Substitutions in a minibinder against a bacterial cytochrome c

The surface that the binder covered on its target, cytochrome c from a Saprospiraceae bacterium, consisted mostly of two stretches of loop, with a small contribution from a helix. The binder was a helical miniprotein of 68 residues.

Target sequence: MNKILSFIIVLSLLNSCNYVNYQQGQDLYKTNCATCHMPDGSGVNELYPSLNNLDQNSFNLSEMPCIIRNGLGNELSLIQMSGLEHLSEVEINNIVNYVLNDMNNLSLEFTIQQTEETLKDCSE

Starting binder sequence: SEEEERQRAALRKRIRQLMPRYPAALLTPDQLERLVRIVRMFEAGTPAAEVAALFQQLLEDVEATQAQ

Backbone model:
Amino acid sequence: MNKILSFIIVLSLLNSCNYVNYQQGQDLYKTNCATCHMPDGSGVNELYPSLNNLDQNSFNLSEMPCIIRNGLGNELSLIQMSGLEHLSEVEINNIVNYVLNDMNNLSLEFTIQQTEETLKDCSE
Amino acid sequence: SEEEERQRAALRKRIRQLMPRYPAALLTPDQLERLVRIVRMFEAGTPAAEVAALFQQLLEDVEATQAQ
């Protein structure tokens, strides 16, 4: 009994250590992104691109922190995405991981350090 | 024509300035479909005056809906 109970407890702790929670990113997505990209990331044709259909071949997934901070659009685009300059690096990291890993299941986890380094490069 | 190009540039600027105020989640399905059609017409080269009239009608409908 004690050995079996101890084994079960150890297994439970190992599973808890591997658990990843995207709730903060989901809440930030709802507040900052969902009003245009929709709560499920479906977007709106012609207006707001879909975010829920990404895969490993989607171009420049690593640029997502810069897109969130600075926005996206060219001089010919009728609809442009405004940057969210008020979001901190941690908040951007949470959004990125929610979109890539919860919404799209890509297993492309960004560390905060990776997000910080990416954001330094998009200024220049 | 030069006048048409001027009107198209002014309309593009106006749409860009106003659309952040009306995100998709705040539009009815009919209003959203009308907006998609307006954007498609503009990109297809529909005369700016025609697109501007449709956009103005959409804005008035959206504002009337928000006032309720």

On the target, the site included helical Thr35 and Cys36, nearby Met38, a loop from Val44 to Tyr48, and most of another from Asn74 to Ser82. All structures were computed, and the effect of each substitution was judged from a predicted interface, with nothing measured. Every candidate was compared with the reference, meaning the best design up to that point. The first reference was the starting design, which could not be placed reliably on the target.

The F42L candidate, altered in the binder's second helix, was predicted to be a weaker binder than the reference. Leucine kept the position hydrophobic but gave up the broad aromatic ring. Neither design had a dependable placement, so contacts could not explain the difference.

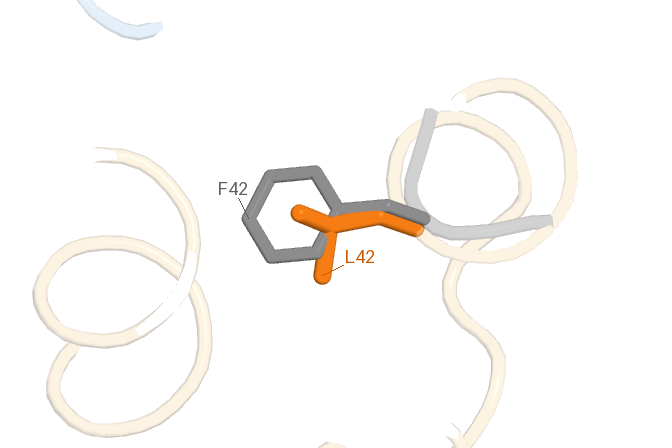
F42L is shown with the old binder laid onto the new pose, the old side chain gray and the new orange; target residues, blue in close-ups, are too distant to be drawn. Throughout, dashed lines are the polar contacts of just the one model drawn; the text counts only contacts that most of the models share.

A24L, in the binder's loop, was likely detrimental to predicted binding relative to the reference. A methyl group became a much larger branched side chain. Crowding was one possible cause, although the binding geometry was uncertain both before and after.

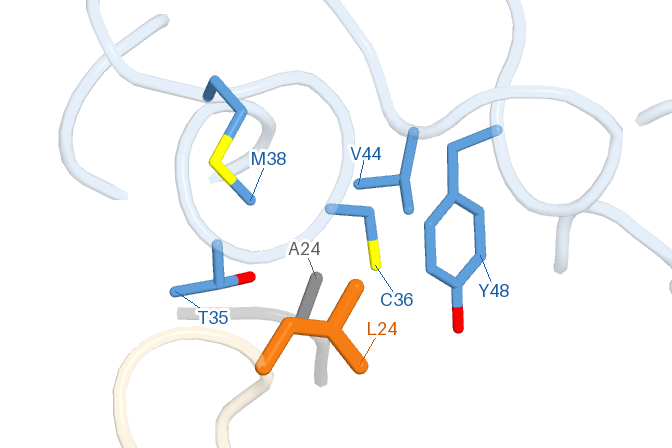
A24L is shown with target Thr35, Cys36, Met38, Val44 and Tyr48.

Following M19L, in the binder's first helix, the modelled complex was about as stable as that of the reference. Methionine and leucine are similar in size and hydrophobicity, which may have made the exchange unimportant. The placement stayed unresolved, and methionine was retained.

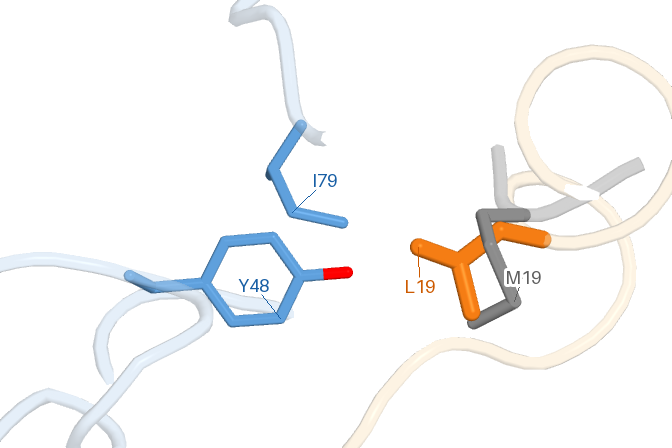
M19L is shown with target Tyr48 and Ile79.

The R12N candidate, also changed in the first helix, was a weaker predicted binder than the reference. Asparagine is polar but lacks the reach and positive charge of arginine. Without a trustworthy arrangement for either design, the loss could not be traced to a particular interaction.

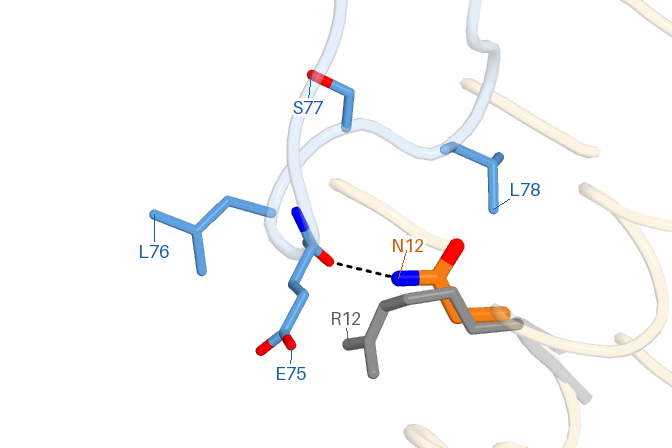
R12N is shown with target Glu75, Leu76, Ser77 and Leu78.

R16S and M19F, made together in the first helix, were predicted to be detrimental to binding. One shortened a charged side chain, and the other replaced a flexible chain with a rigid ring. The pose remained uncertain, and their effects could not be separated.

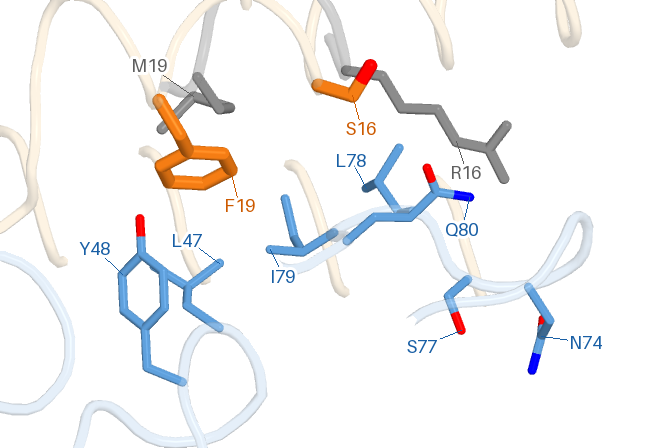
R16S and M19F are shown with target residues including Leu47, Tyr48, Leu78 and Ile79.

Following V36T, in the second helix, the complex was predicted to be more stable, and the binder now took a well-defined position. Threonine has nearly the shape of valine, with a hydroxyl in place of one methyl group. The new Thr36 rested against the target's Asn45 and formed a hydrogen bond with it, something a valine side chain cannot do. Giving that amide a polar partner plausibly helped to settle the interface. This candidate became the reference, and V36T was carried forward.

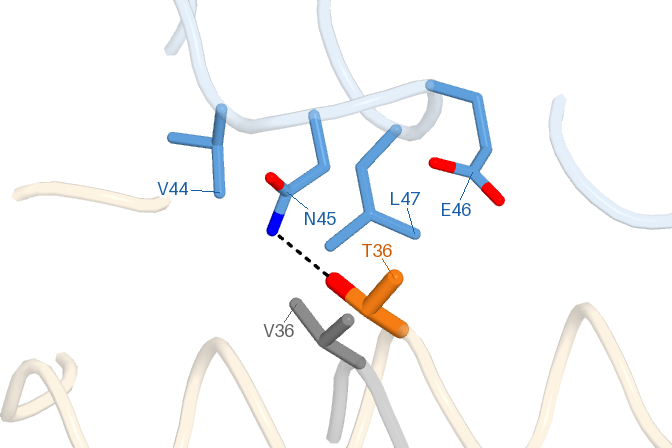
V36T is shown with target Val44, Asn45, Glu46 and Leu47.

The L32F candidate, set against this new reference, was a weaker binder in the prediction. Leu32, in the binder's second helix, had lain against the target's Val44, whereas with phenylalanine the placement became unreliable. The larger, flatter ring may have fitted poorly against that small aliphatic side chain.

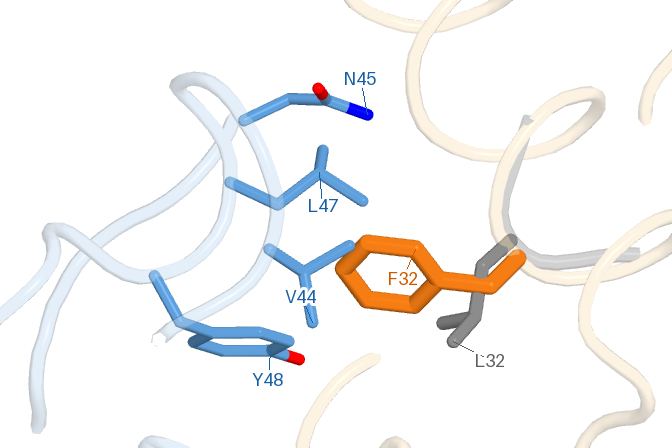
L32F is shown laid onto the earlier design's pose, with target Val44, Asn45, Leu47 and Tyr48.

E33S with R40K, both in the second helix, was expected to harm binding relative to the reference. The binder's Glu33 had made no consistent contact, but its Arg40 had leaned on the target's Glu46 and formed a salt bridge with it. The candidate had no settled pose. Lysine preserved the charge, so arginine's longer reach and forked guanidinium group may have mattered, though E33S could also have been responsible.

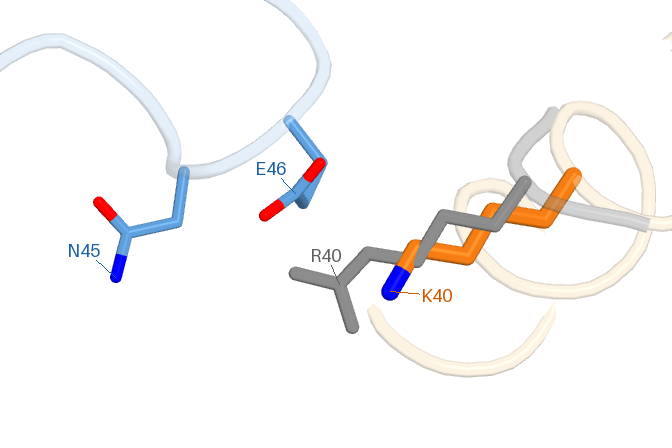
R40K is shown with target Asn45 and Glu46.

Following R40E and E43D, again in the second helix, the computed complex was less stable. The binder's Glu43 had only grazed the target's Leu78, while R40E reversed the charge facing the target's Glu46. Repulsion in place of a salt bridge was a reasonable explanation for the loss of a defined pose, but neither substitution was tested alone.

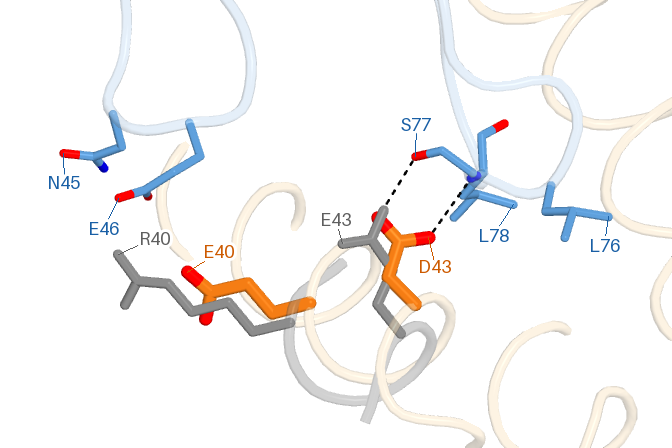
R40E and E43D are shown with target Asn45, Glu46, Leu76, Ser77 and Leu78.

The candidate carrying E33D and V39I in the second helix was predicted to bind more weakly than the reference. The binder's Val39 had nestled among the target's Leu47, Leu78 and Ile79, joining hydrophobic residues from both loops. Afterwards no reliable arrangement emerged. Isoleucine's extra carbon may have overfilled that space, or aspartate, which favors helices less than glutamate does, may have unsettled the binder.

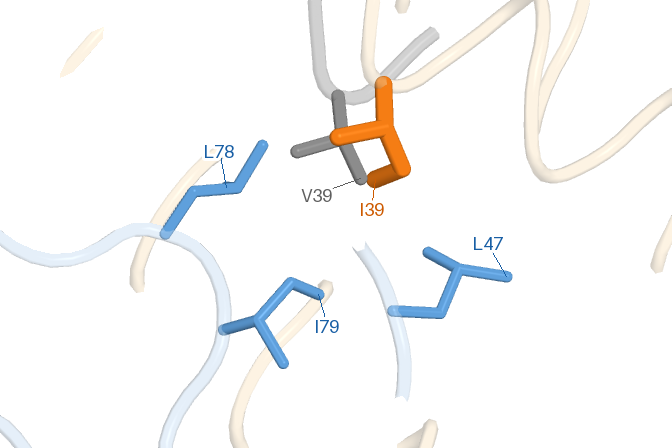
V39I is shown with target Leu47, Leu78 and Ile79.

R40H, made alone, was likely detrimental to modelled binding. Histidine is shorter than arginine and mostly uncharged at neutral pH, so it was a poor replacement in the salt bridge to the target's Glu46, and the placement became uncertain. This candidate isolated the binder's Arg40 as a residue that mattered.

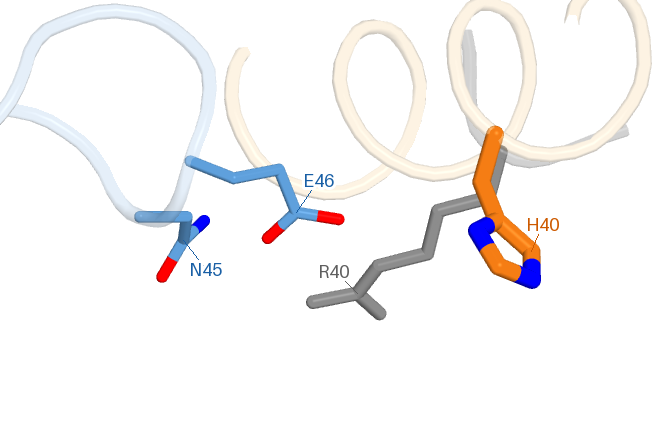
R40H is shown with target Asn45 and Glu46.

Following L35P, the predicted complex was less stable than that of the reference. Leu35, in the binder's second helix, had made hydrophobic contact with the target's Leu47, and the proline candidate could not be positioned with confidence. Proline both removes that reach and lacks the backbone amide hydrogen that a helix uses, so packing and fold may each have suffered.

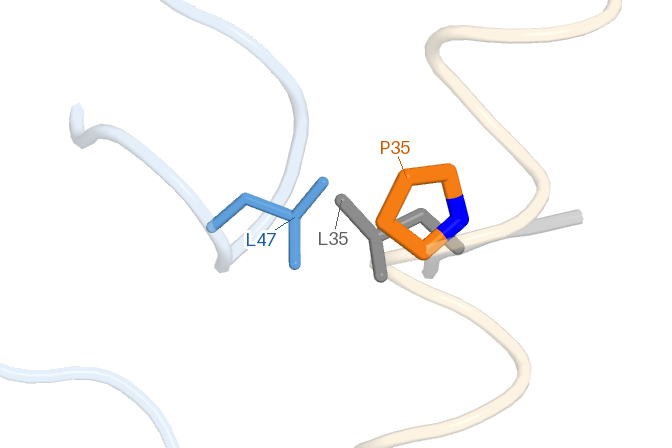
L35P is shown laid onto the earlier design's pose, with target Leu47.

The A24P and F42M candidate was a weaker predicted binder than the reference. Ala24, in the binder's loop, had shared a backbone-to-backbone hydrogen bond with the target's Thr35 and sat against its Cys36 and Tyr48. Phe42, in the binder's second helix, had met the target's Leu78. The candidate's pose was unresolved. Proline may have disturbed the backbone pairing, or methionine may have covered the leucine less well than the ring had.

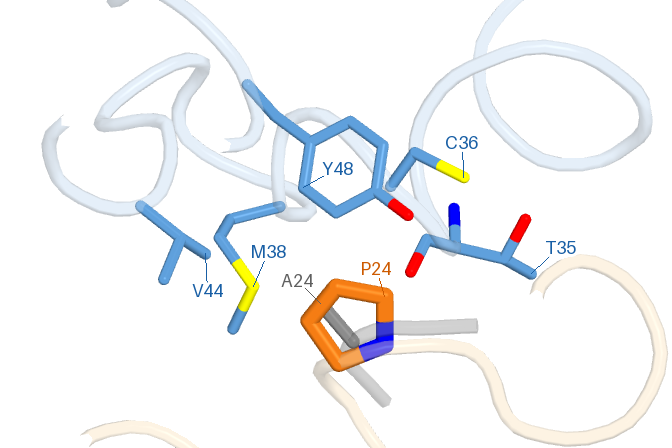
A24P is shown with target Thr35, Cys36, Met38, Val44 and Tyr48.

I15M, in the first helix, was computed to be unfavorable for binding. The binder's Ile15 had also pressed against the target's Leu78, and with methionine there was no dependable placement. Both residues are hydrophobic, which suggested that isoleucine's compact, branched shape counted here.

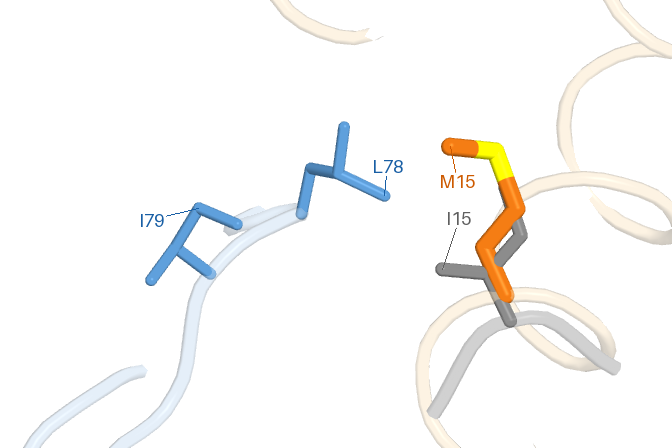
I15M is shown with target Leu78 and Ile79.

Following R40N, the complex was expected to be less stable. Short, neutral asparagine could not reproduce the salt bridge to the target's Glu46, and the pose again lost definition. Every replacement tried at binder position 40 was consistent with a preference for arginine's combination of length and charge.

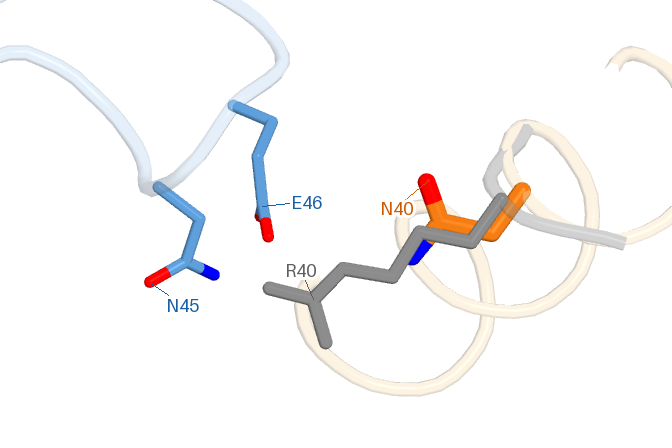
R40N is shown with target Asn45 and Glu46.

The E43R candidate, set against the reference, was predicted to be a far stronger binder. Where glutamate had merely brushed the target's Leu78, arginine formed a salt bridge with the target's Glu46 and a hydrogen bond to its backbone. The position lies about one helical turn from the binder's Arg40, so the gain probably came from offering the same acidic residue another positive partner while removing a nearby negative charge.

Other contacts shifted too. The binder's Arg12, Arg16 and Thr36 gained packing against the target's Ser77, Glu75 and Glu46, respectively. Hydrogen bonds from binder Arg16 to the target's Asn74 backbone and from binder Thr36 to target Asn45 dropped away, as did the contact of binder Ala24 with target Cys36. The design carrying V36T and E43R became the reference.

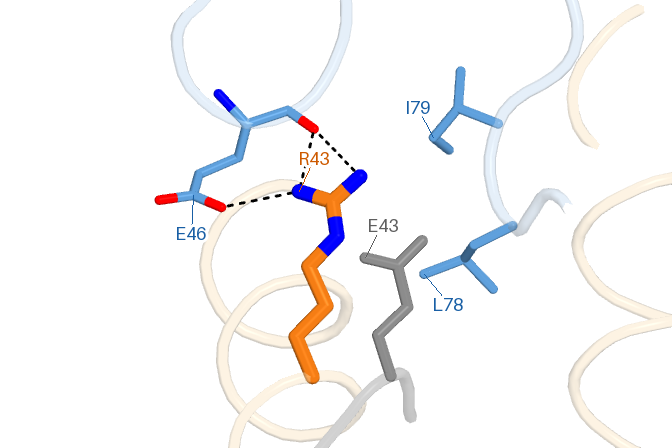
E43R is shown with target Glu46, Leu78 and Ile79.

M19F with F42H, one in each helix, was predicted to be highly detrimental relative to that reference. The binder's Met19 had lain against the target's Ile79, and its Phe42 against the target's Leu78. The candidate lost its defined placement. A rigid ring at the first position or a more polar ring at the second could have disrupted this hydrophobic patch, but the blame could not be divided.

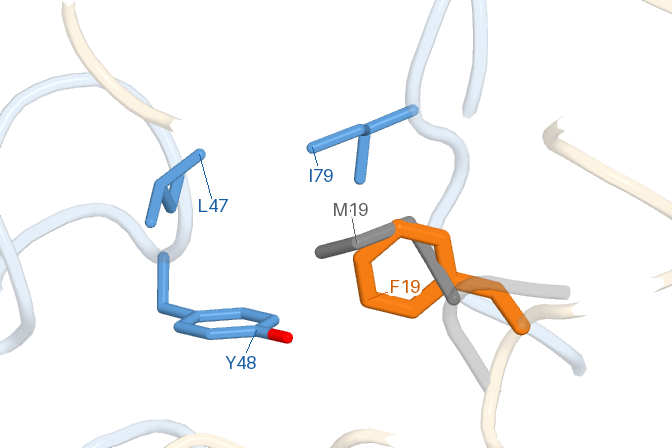
M19F is shown with target Leu47, Tyr48 and Ile79.

Following L27Q, in the binder's loop, the modelled complex was far less stable. Leucine had made no lasting contact with the target, yet with glutamine the binder could not be placed reliably. The contacts did not explain this result, although a change in how the loop was held was conceivable.

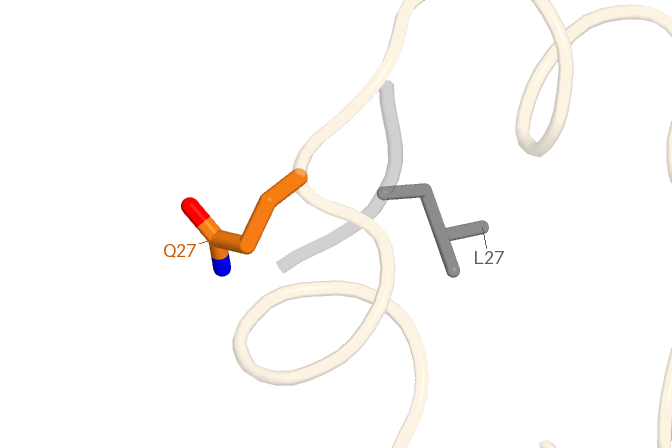
L27Q is shown laid onto the earlier design's pose, with no target residue near enough to be drawn.

The candidate combining P20K, in the first helix, with L27Q was a far stronger predicted binder than the reference. The binder's Lys20 only skimmed the target's Ser82, as proline had, and its Gln27 made marginal contact with the target's Tyr48. The clearer changes lay elsewhere: binder Met19 gained packing against target Leu47 and Tyr48, and binder Arg16 shifted its packing from target Glu75 to Leu78. Meanwhile, the target's Glu46 lost its contact with binder Thr36 and its backbone hydrogen bond with binder Arg43.

Since L27Q alone had fared so poorly, P20K accounted for the difference between those two candidates, perhaps because removing proline let the first helix settle differently. P20K was never tried alone, so whether glutamine helped alongside it remained unknown. Both substitutions were kept.

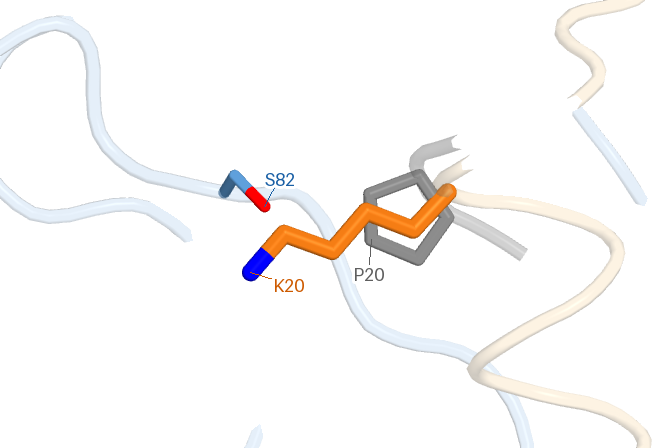
P20K is shown with target Ser82.

This last candidate, carrying P20K, L27Q, V36T and E43R, was the best overall. It had a confidently modelled interface and was predicted to bind far better than the starting design.

Final binder sequence: SEEEERQRAALRKRIRQLMKRYPAALQTPDQLERLTRIVRMFRAGTPAAEVAALFQQLLEDVEATQAQ

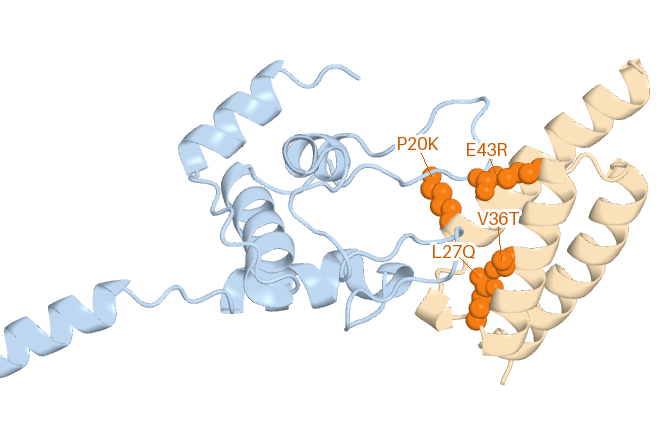
The final complex is shown with the target pale blue, the binder pale orange and the side chains that differ from the start as orange spheres.

Taken together, the predictions favored closely fitted hydrophobic side chains over the target's Leu47, Tyr48, Leu78 and Ile79. The binder supplied these through Ile15, Met19, Leu35, Val39 and Phe42, with its Leu32 against the target's Val44. Along one edge, the binder's Arg12 and Arg16 lay on the target loop from Glu75 to Gln80. At another, the binder's Pro23, Ala24 and Ala25 met the target around Thr35, where the small alanines made backbone hydrogen bonds.

The target's Asn45 and Glu46 were best served by polar partners. In the final model, the binder's Thr36 and Glu33 both hydrogen-bonded to the asparagine, and its Arg40 formed a salt bridge with the glutamate. Arginine was also strongly favored at binder position 43, although it was not among the final model's firm contacts, and lysine was preferred to proline at position 20 when Gln27 was present. The predictions argued against replacing the binder's Arg40, putting proline at position 35, adding bulk at positions 24 or 32, or assuming that one hydrophobic side chain could stand in for another beside the target's Leu78.